Q: What is the target, and where does the binder sit?

A: It is a bacterial 2-keto-4-pentenoate hydratase/2-oxohepta-3-ene-1,7-dioic acid hydratase of the catechol pathway. The site spans strands, helices and loops, mixing small nonpolar patches with charged side chains.

Q: Here is the target sequence: MRLANLDGRAALIFGDRALDVFEAGGFGPDPMDVLADWPAFSAWARSVTPAGSPYDPALVGPPVPRPRQVFAVALNYPPHAAEAGYEPPADPLVFTKFPTCIAGPDETVELPGDRVDWEAELVAVIGRGGHRIRSEQALSHVAGYTVGQDLSERRVQALGKPPQFSLAKSFPGFGPTGPHLVSELAADAEISCLLGDEVVQKASIADMIFGVPELVARLSAVCPLLPGDLIFTGTPAGVGNRRTPPRYLTADDVLTTRIDGLGELRTRFR

And here is the starting minibinder, 73 residues long: DKRRDILEFEIGYLEGLLASFEAQDRAYNRGDPDAIEYARDESMSEEEAENYFPNLIEKVRRFLAEKRAELAQ

Predicted complex (target, then binder):
């Protein structure tokens, strides 16, 4: 299943065609209403045969435009922990991106400072909420996956000790996501980030210290997970702040973020 | 194959990091103020700062050895 936010309306994607889910099945039309009724929607969607009409890809927005909670996991790839100067953590280290930062798959983001950095991330999307979810049940609560960018302003992050992780990641547009919410994900899917034509991050999502089932279990042990909650699952090595010399995004840069089977984000800056 | 390409990318990146951290450790030990400030900015204590580059080098060497071993399989 591939679900998109097409100009504020939920649609199932079949190749180059979009099927409006309100018109076809009475769901939504707002993507958040589809997520709020995820068990019923997903059951109906499994019965849908390929259909719909050609659509303009430029109308695709964030698949989850107004999540109630956005979790961000730090240091979840061992080479990234190493480049940042840490041992791999024994427990997930969790921050937030405040939900107003969420943006779509083809965005121009205003640079709020001179140390904006990239972080390619797999994003898991909660469908059926829960509290104290066991890891063996975790995937039944996941609606699907999307590509994410965890843009970070490193000067804001470093304003003190301890650092300002959540604020640094929450400027408007700092959470590009999309293009679609996809239910299928290969366990070893490649995640990559390109700065122009240069590959700056490349890894397998199989290398995450905490996989999605473990993250769902550990997060939900603390707070209830809600339909449409986003989990930014961590970034691999190759962030700009740790390069020699450090590299930060400028208005001339185009950032491409990819995950096998999920599509890509294209982020521009001004 | 795809896994081999990922390992080769990671090894190349970690080799570059190791060389950089080794150069900065040498600069720190010579009293270079930029290397010392960098280590202090990344640390919660003076003891942590004094061990900052040695600890990074040890971590990167360990991960590099693991990645090289996997590539050789």
């Amino acid at each position: 299943m591939r679900l998109a936010n097409l100009d504020g309306r939920a649609a199932l994607i079949f190749g180059d065609r979009a099927l409006d889910v309100f018109e076809a099945g009475g769901f939504g039309p707002d993507p958040m209403d589809v997520l709020a009724d995820w068990p019923a929607f997903s059951a109906w969607a499994r019965s849908v045969t390929p259909a719909g009409s050609p659509y303009d890809p430029a109308l695709v927005g964030p698949p989850v435009p107004r999540p109630r909670q956005v979790f961000a996991v730090a240091l979840n790839y061992p080479p990234h922990a190493a480049e940042a100067g840490y041992e791999p953590p024994a427990d997930p280290l969790v921050f937030t991106k405040f939900p107003t930062c969420i943006a779509g798959p083809d965005e121009t983001v205003e640079l709020p400072g001179d140390r904006v950095d990239w972080e390619a991330e797999l994003v898991a999307v909660i469908g059926r909420g829960g509290h104290r979810i066991r890891s063996e049940q975790a995937l039944s609560h996941v609606a699907g996956y999307t590509v994410g960018q965890d843009l970070s302003e490193r000067r804001v992050q470093a304003l003190g000790k301890p650092p300002q992780f959540s604020l640094a990641k929450s400027f408007p547009g700092f959470g590009p996501t999309g293009p679609h919410l996809v239910s299928e994900l290969a366990a070893d899917a490649e995640i990559s980030c390109l700065l122009g034509d240069e590959v700056v991050q490349k890894a397998s999502i199989a290398d995450m210290i905490f996989g999605v089932p473990e993250l769902v279990a550990r997060l939900s042990a603390v707070c209830p997970l809600l339909p449409g909650d986003l989990i930014f699952t961590g970034t691999p090595a190759g962030v700009g702040n740790r390069r020699t010399p450090p590299r930060y995004l400028t208005a001339d840069d185009v950032l491409t973020t990819r995950i096998d089977g999920l599509g890509e984000l294209r982020t521009r800056f001004r | 194959d795809k896994r081999r390409d990922i390992l080769e990318f990671e090894i190349g990146y970690l080799e570059g990091l190791l060389a950089s951290f080794e150069a900065q450790d040498r600069a720190y030990n010579r009293g270079d103020p930029d290397a010392i400030e960098y280590a202090r900015d990344e640390s919660m204590s003076e003891e942590e700062a004094e061990n900052y580059f040695p600890n990074l080098i040890e971590k990167v060497r360990r991960f590099l050895a693991e990645k090289r071993a996997e590539l050789a399989q």

How are replacements judged?

A: Each trial is compared with the baseline, the best design so far. All structures and binding effects here are computed, and none is measured.

Q: Trial 1 changes the binder from I to M at position 6 and M to D at position 44. What happens?

A: I6, in helix 1, rests against target E190, K202, A203 and S204, while M44, in a loop, meets target K161. The pair is predicted to be very damaging, and no reliable bound arrangement emerges. Either replacement could spoil the packing.

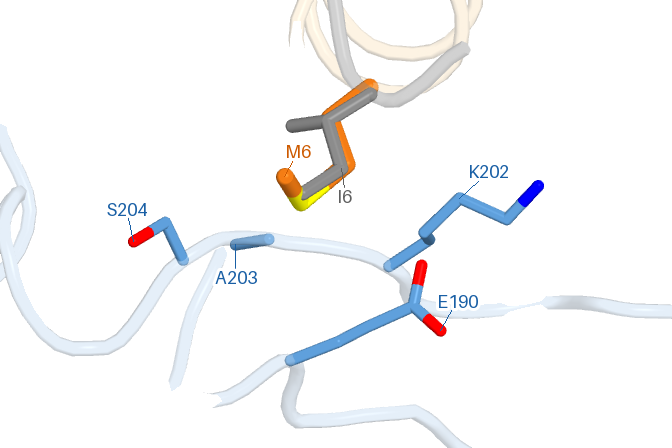
I to M at position 6 is shown near target E190, K202, A203 and S204, with the old side chain gray, the new one orange and target residues blue. The close-ups each come from a single predicted structure, whose polar contacts are dashed; the discussion ignores those that don't recur across predictions.

Q: What about trial 2, Y to F at position 38?

A: Y38, in helix 2, only grazes target R242. The replacement is predicted to be tolerated, with no real gain, so the baseline stays. F38 grazes the same residue, suggesting that the hydroxyl matters little here.

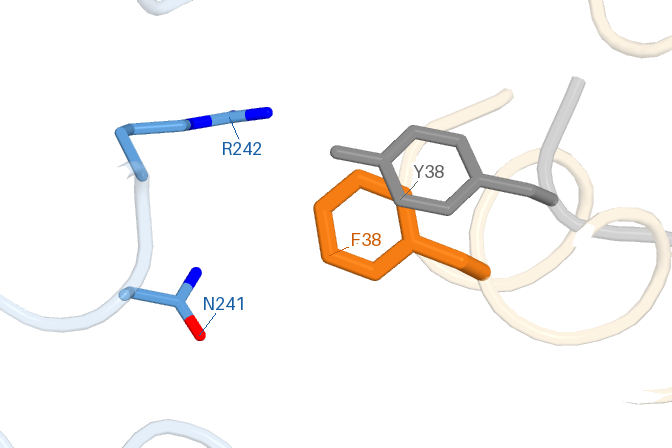
Y to F at position 38 appears beside target N241 and R242.

Q: Trial 3 combines I to M at position 6 with L to K at position 56. How does it fare?

A: I6 lies on the target strands around A203, and L56, in helix 3, brushes target A82 and G85. Together the replacements are predicted to impair binding severely, leaving no dependable complex. Methionine 6 is a recurring suspect, but the new lysine could also contribute.

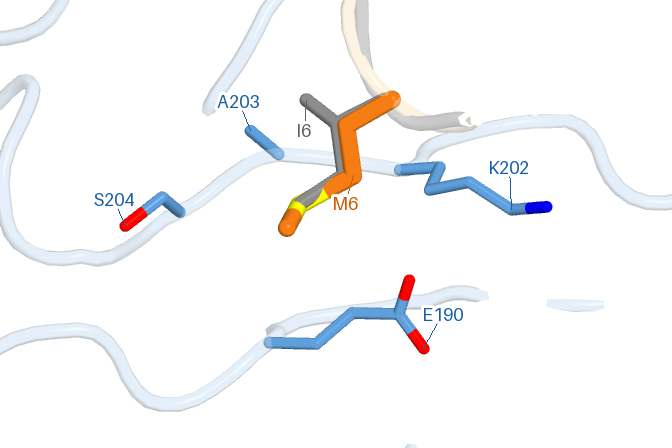
I to M at position 6 is drawn with target E190, K202, A203 and S204.

Q: And trial 4, Y to F at position 13 with R to K at position 40?

A: Y13 hydrogen-bonds to target E83 and lies against A237 and G238; binder R40 just reaches target K161. The prediction is strongly damaging, with the binder's placement uncertain. Phenylalanine lacks the hydroxyl for that hydrogen bond, a plausible cause, though not an isolated one.

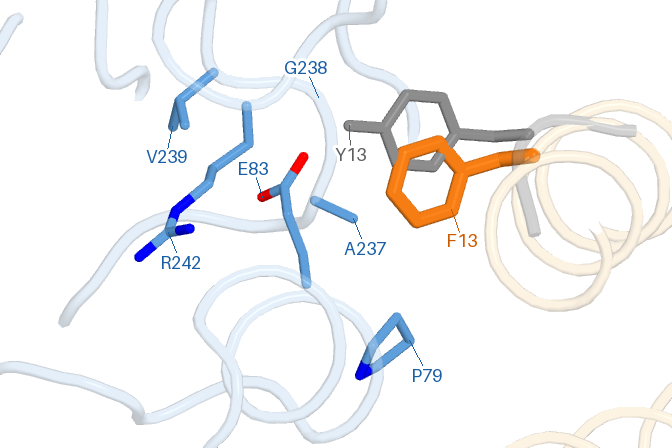
Y to F at position 13 is shown among target P79, E83, A237, G238, V239 and R242.

Q: Trial 5 has Y to N at position 13 and E to Y at position 42. What follows?

A: Y13 bonds to target E83, and binder E42 forms a salt bridge with target R242. This combination is predicted to impair binding. N13 scarcely reaches its partners, binder Y42 and Y38 lean on R242, and binder K59 loses its contacts with target G85 and Y86. Asparagine may be too short, although the second replacement clouds that reading.

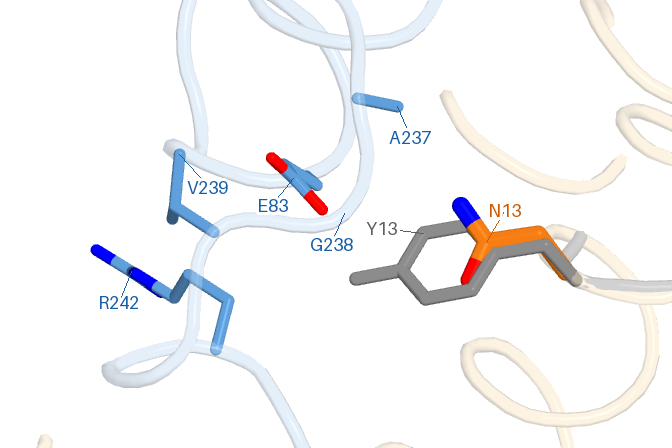
Y to N at position 13 appears with target E83, A237, G238, V239 and R242.

Q: What does E to H at position 42 do in trial 6?

A: It replaces the glutamate paired with target R242. The change is predicted to be advantageous and enters the baseline. H42 sits against R242 and hydrogen-bonds to the backbone of target N241. Binder Y52 gains a hydrogen bond to R242, and binder D5 pairs with target K202, though near the like-charged target E190. These new bonds probably outweigh the lost salt bridge.

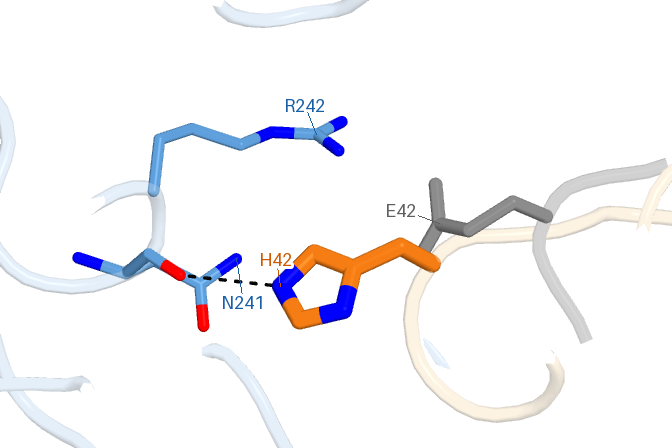
E to H at position 42 is drawn beside target N241 and R242.

Q: Trial 7 brings K to E at position 2 and I to M at position 6. With what result?

A: K2 forms a salt bridge with target D260, and binder I6 covers the strand patch. The pair is predicted to be highly damaging, and no trustworthy arrangement remains. Glutamate might repel D260, and methionine 6 again accompanies a large loss.

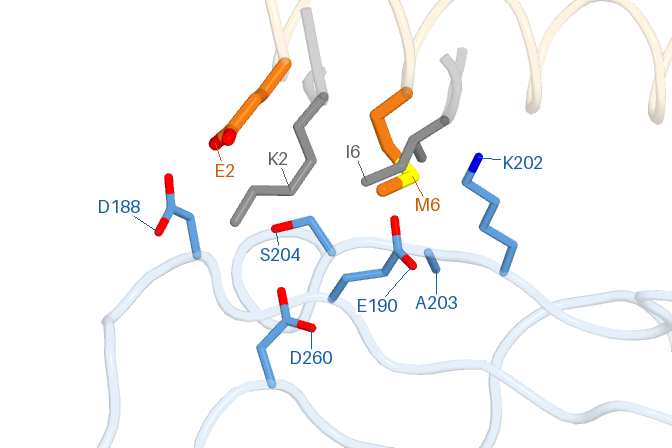
K to E at position 2 and I to M at position 6 are shown with target D188, E190, K202, A203, S204 and D260.

Q: How about trial 8, F to R at position 9 and F to W at position 63?

A: F9 lies along target V199 through K202, while binder F63 covers target P78, P79 and A82. Predicted binding is greatly impaired, with no convincing complex to inspect. Arginine may be unwelcome near K202, or tryptophan too bulky for its patch.

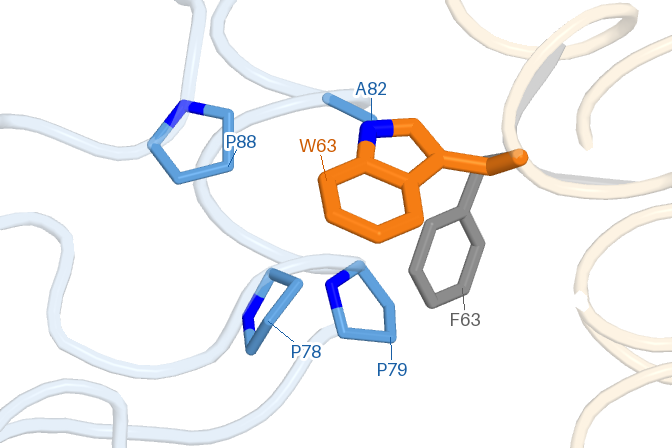
F to W at position 63 appears near target P78, P79, A82 and P88.

Q: Trial 9 pairs I to Y at position 6 with Y to S at position 38. What is predicted?

A: I6 occupies the strand patch, and Y38 now contacts target P246. The predicted effect is very damaging, and the binder cannot be placed reliably. A ring may not fit where isoleucine does, but losing the ring at position 38 could matter too.

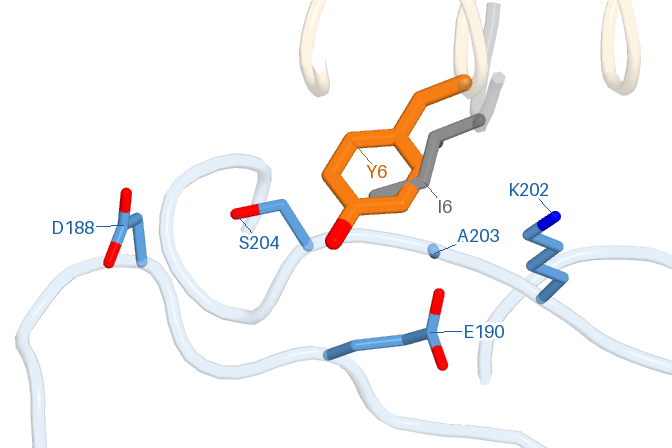
I to Y at position 6 is drawn with target D188, E190, K202, A203 and S204.

Q: And M to F at position 44, in trial 10?

A: In this baseline, M44 has a backbone hydrogen bond with target K161 and touches P162 and P163. The replacement is predicted to be neutral and is not kept. F44 rests on K161 and P163, while binder D5 loses both its salt bridge and its like-charge neighbor. Gains and losses may cancel.

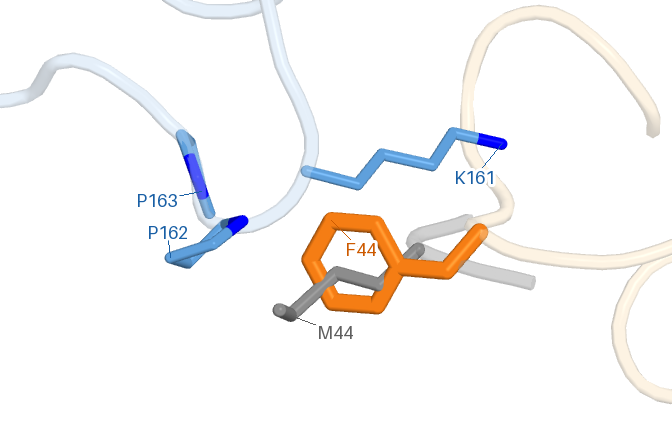
M to F at position 44 is shown beside target K161, P162 and P163.

Q: Trial 11 makes F to Y at position 9 and F to E at position 63. How does that go?

A: F9 lines target V199 through K202, and binder F63 meets target P78, P79 and A82. The pair is predicted to improve binding, and both join H42 in the baseline. Y9 hydrogen-bonds to the backbone of V199 and V200 while still touching V199 and K202. E63 keeps the old ring's partners, and binder K59 gains contact with A82. The added hydroxyl is an appealing explanation, but neither replacement is tested alone.

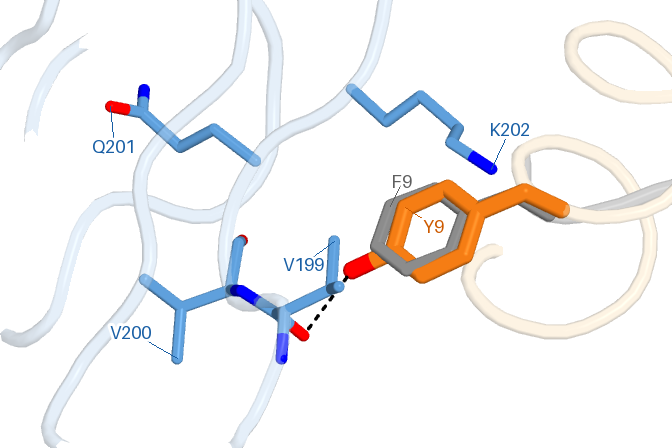
F to Y at position 9 appears along target V199, V200, Q201 and K202.

Q: What of trial 12, M to E at position 44 and E to Y at position 63?

A: M44 now leans on target K161, and binder E63 on target P78, P79 and A82. These replacements are predicted to be damaging. E44 hardly meets K161 despite their opposite charges, and Y63 trades P79 for target P88. Lost loop packing or the shifted contact could be responsible.

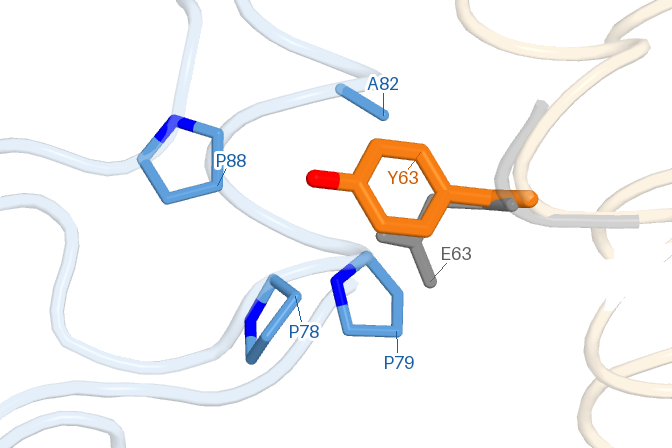
E to Y at position 63 is drawn near target P78, P79, A82 and P88.

Q: Trial 13 is V to T at position 60. What happens there?

A: V60, in helix 3, makes only glancing contact with target A82. Threonine is predicted to impair binding sharply, leaving no credible bound arrangement. That slight contact does not explain it; perhaps a polar group disturbs the binder's own core.

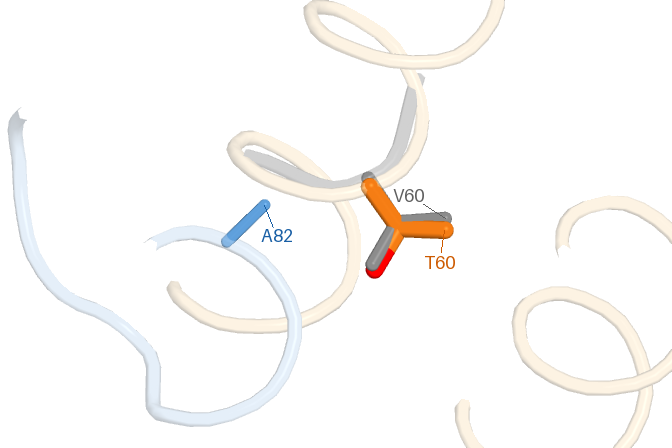
V to T at position 60 is shown near target A82, with the variant overlaid on the earlier design's pose.

Q: Trial 14 returns to M to F at position 44. How does it compare with the baseline?

A: M44 still rests against target K161. This time the replacement is predicted to be advantageous, and it is kept. F44 touches the same lysine, so the contacts do not explain the difference from trial 10. The benefit may depend on the replacements at positions 9 and 63.

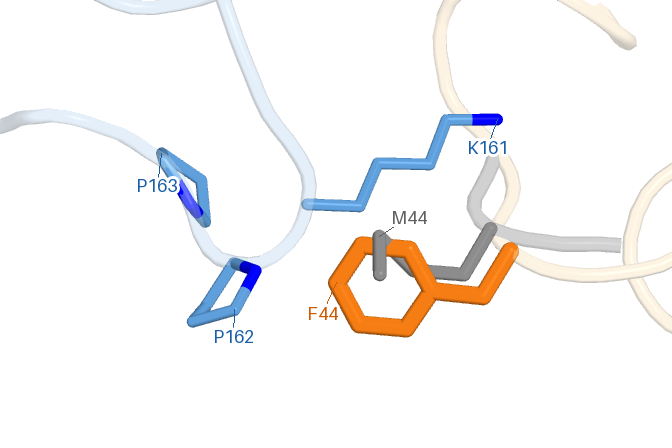
M to F at position 44 appears with target K161, P162 and P163.

Q: Which design is best overall?

A: The one from trial 14, carrying Y9, H42, F44 and E63. Together they are predicted to improve binding greatly over the start, and the interface is modelled with confidence. Its sequence is: DKRRDILEYEIGYLEGLLASFEAQDRAYNRGDPDAIEYARDHSFSEEEAENYFPNLIEKVRRELAEKRAELAQ

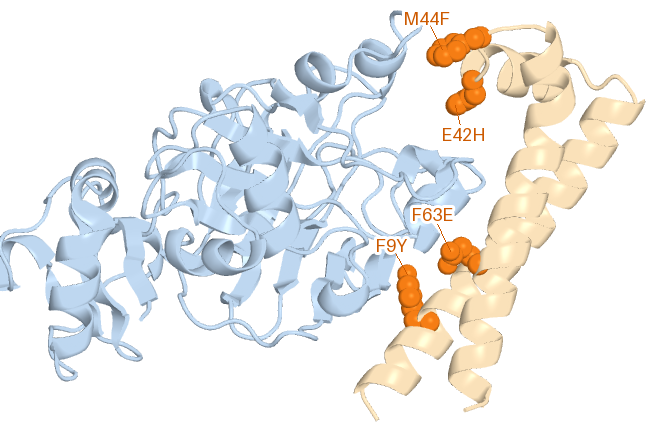
The whole final complex shows the target in pale blue and the binder in pale orange, with side chains that differ from the start as orange spheres.

Q: So what does this target want from a binder?

A: The predictions favor a first helix with branched, nonpolar I6 on the target strands and tyrosines at 9 and 13, which both pack and form hydrogen bonds. Binder K2, R3, K59, R62 and K67 supply positive charges for target D260, D207 and E87. Histidine is favored over glutamate at position 42, although H42 is not among the final model's main contacts, where binder Y52 holds target R242. Phenylalanine at 44 suits target K161 in the final context, and position 63 need not be aromatic.

The predictions argue against polar threonine at 60. Less certainly, because these come in pairs, they disfavor methionine or tyrosine at 6, arginine at 9, losing tyrosine at 13, acids at 2 or 44, and tryptophan or tyrosine at 63.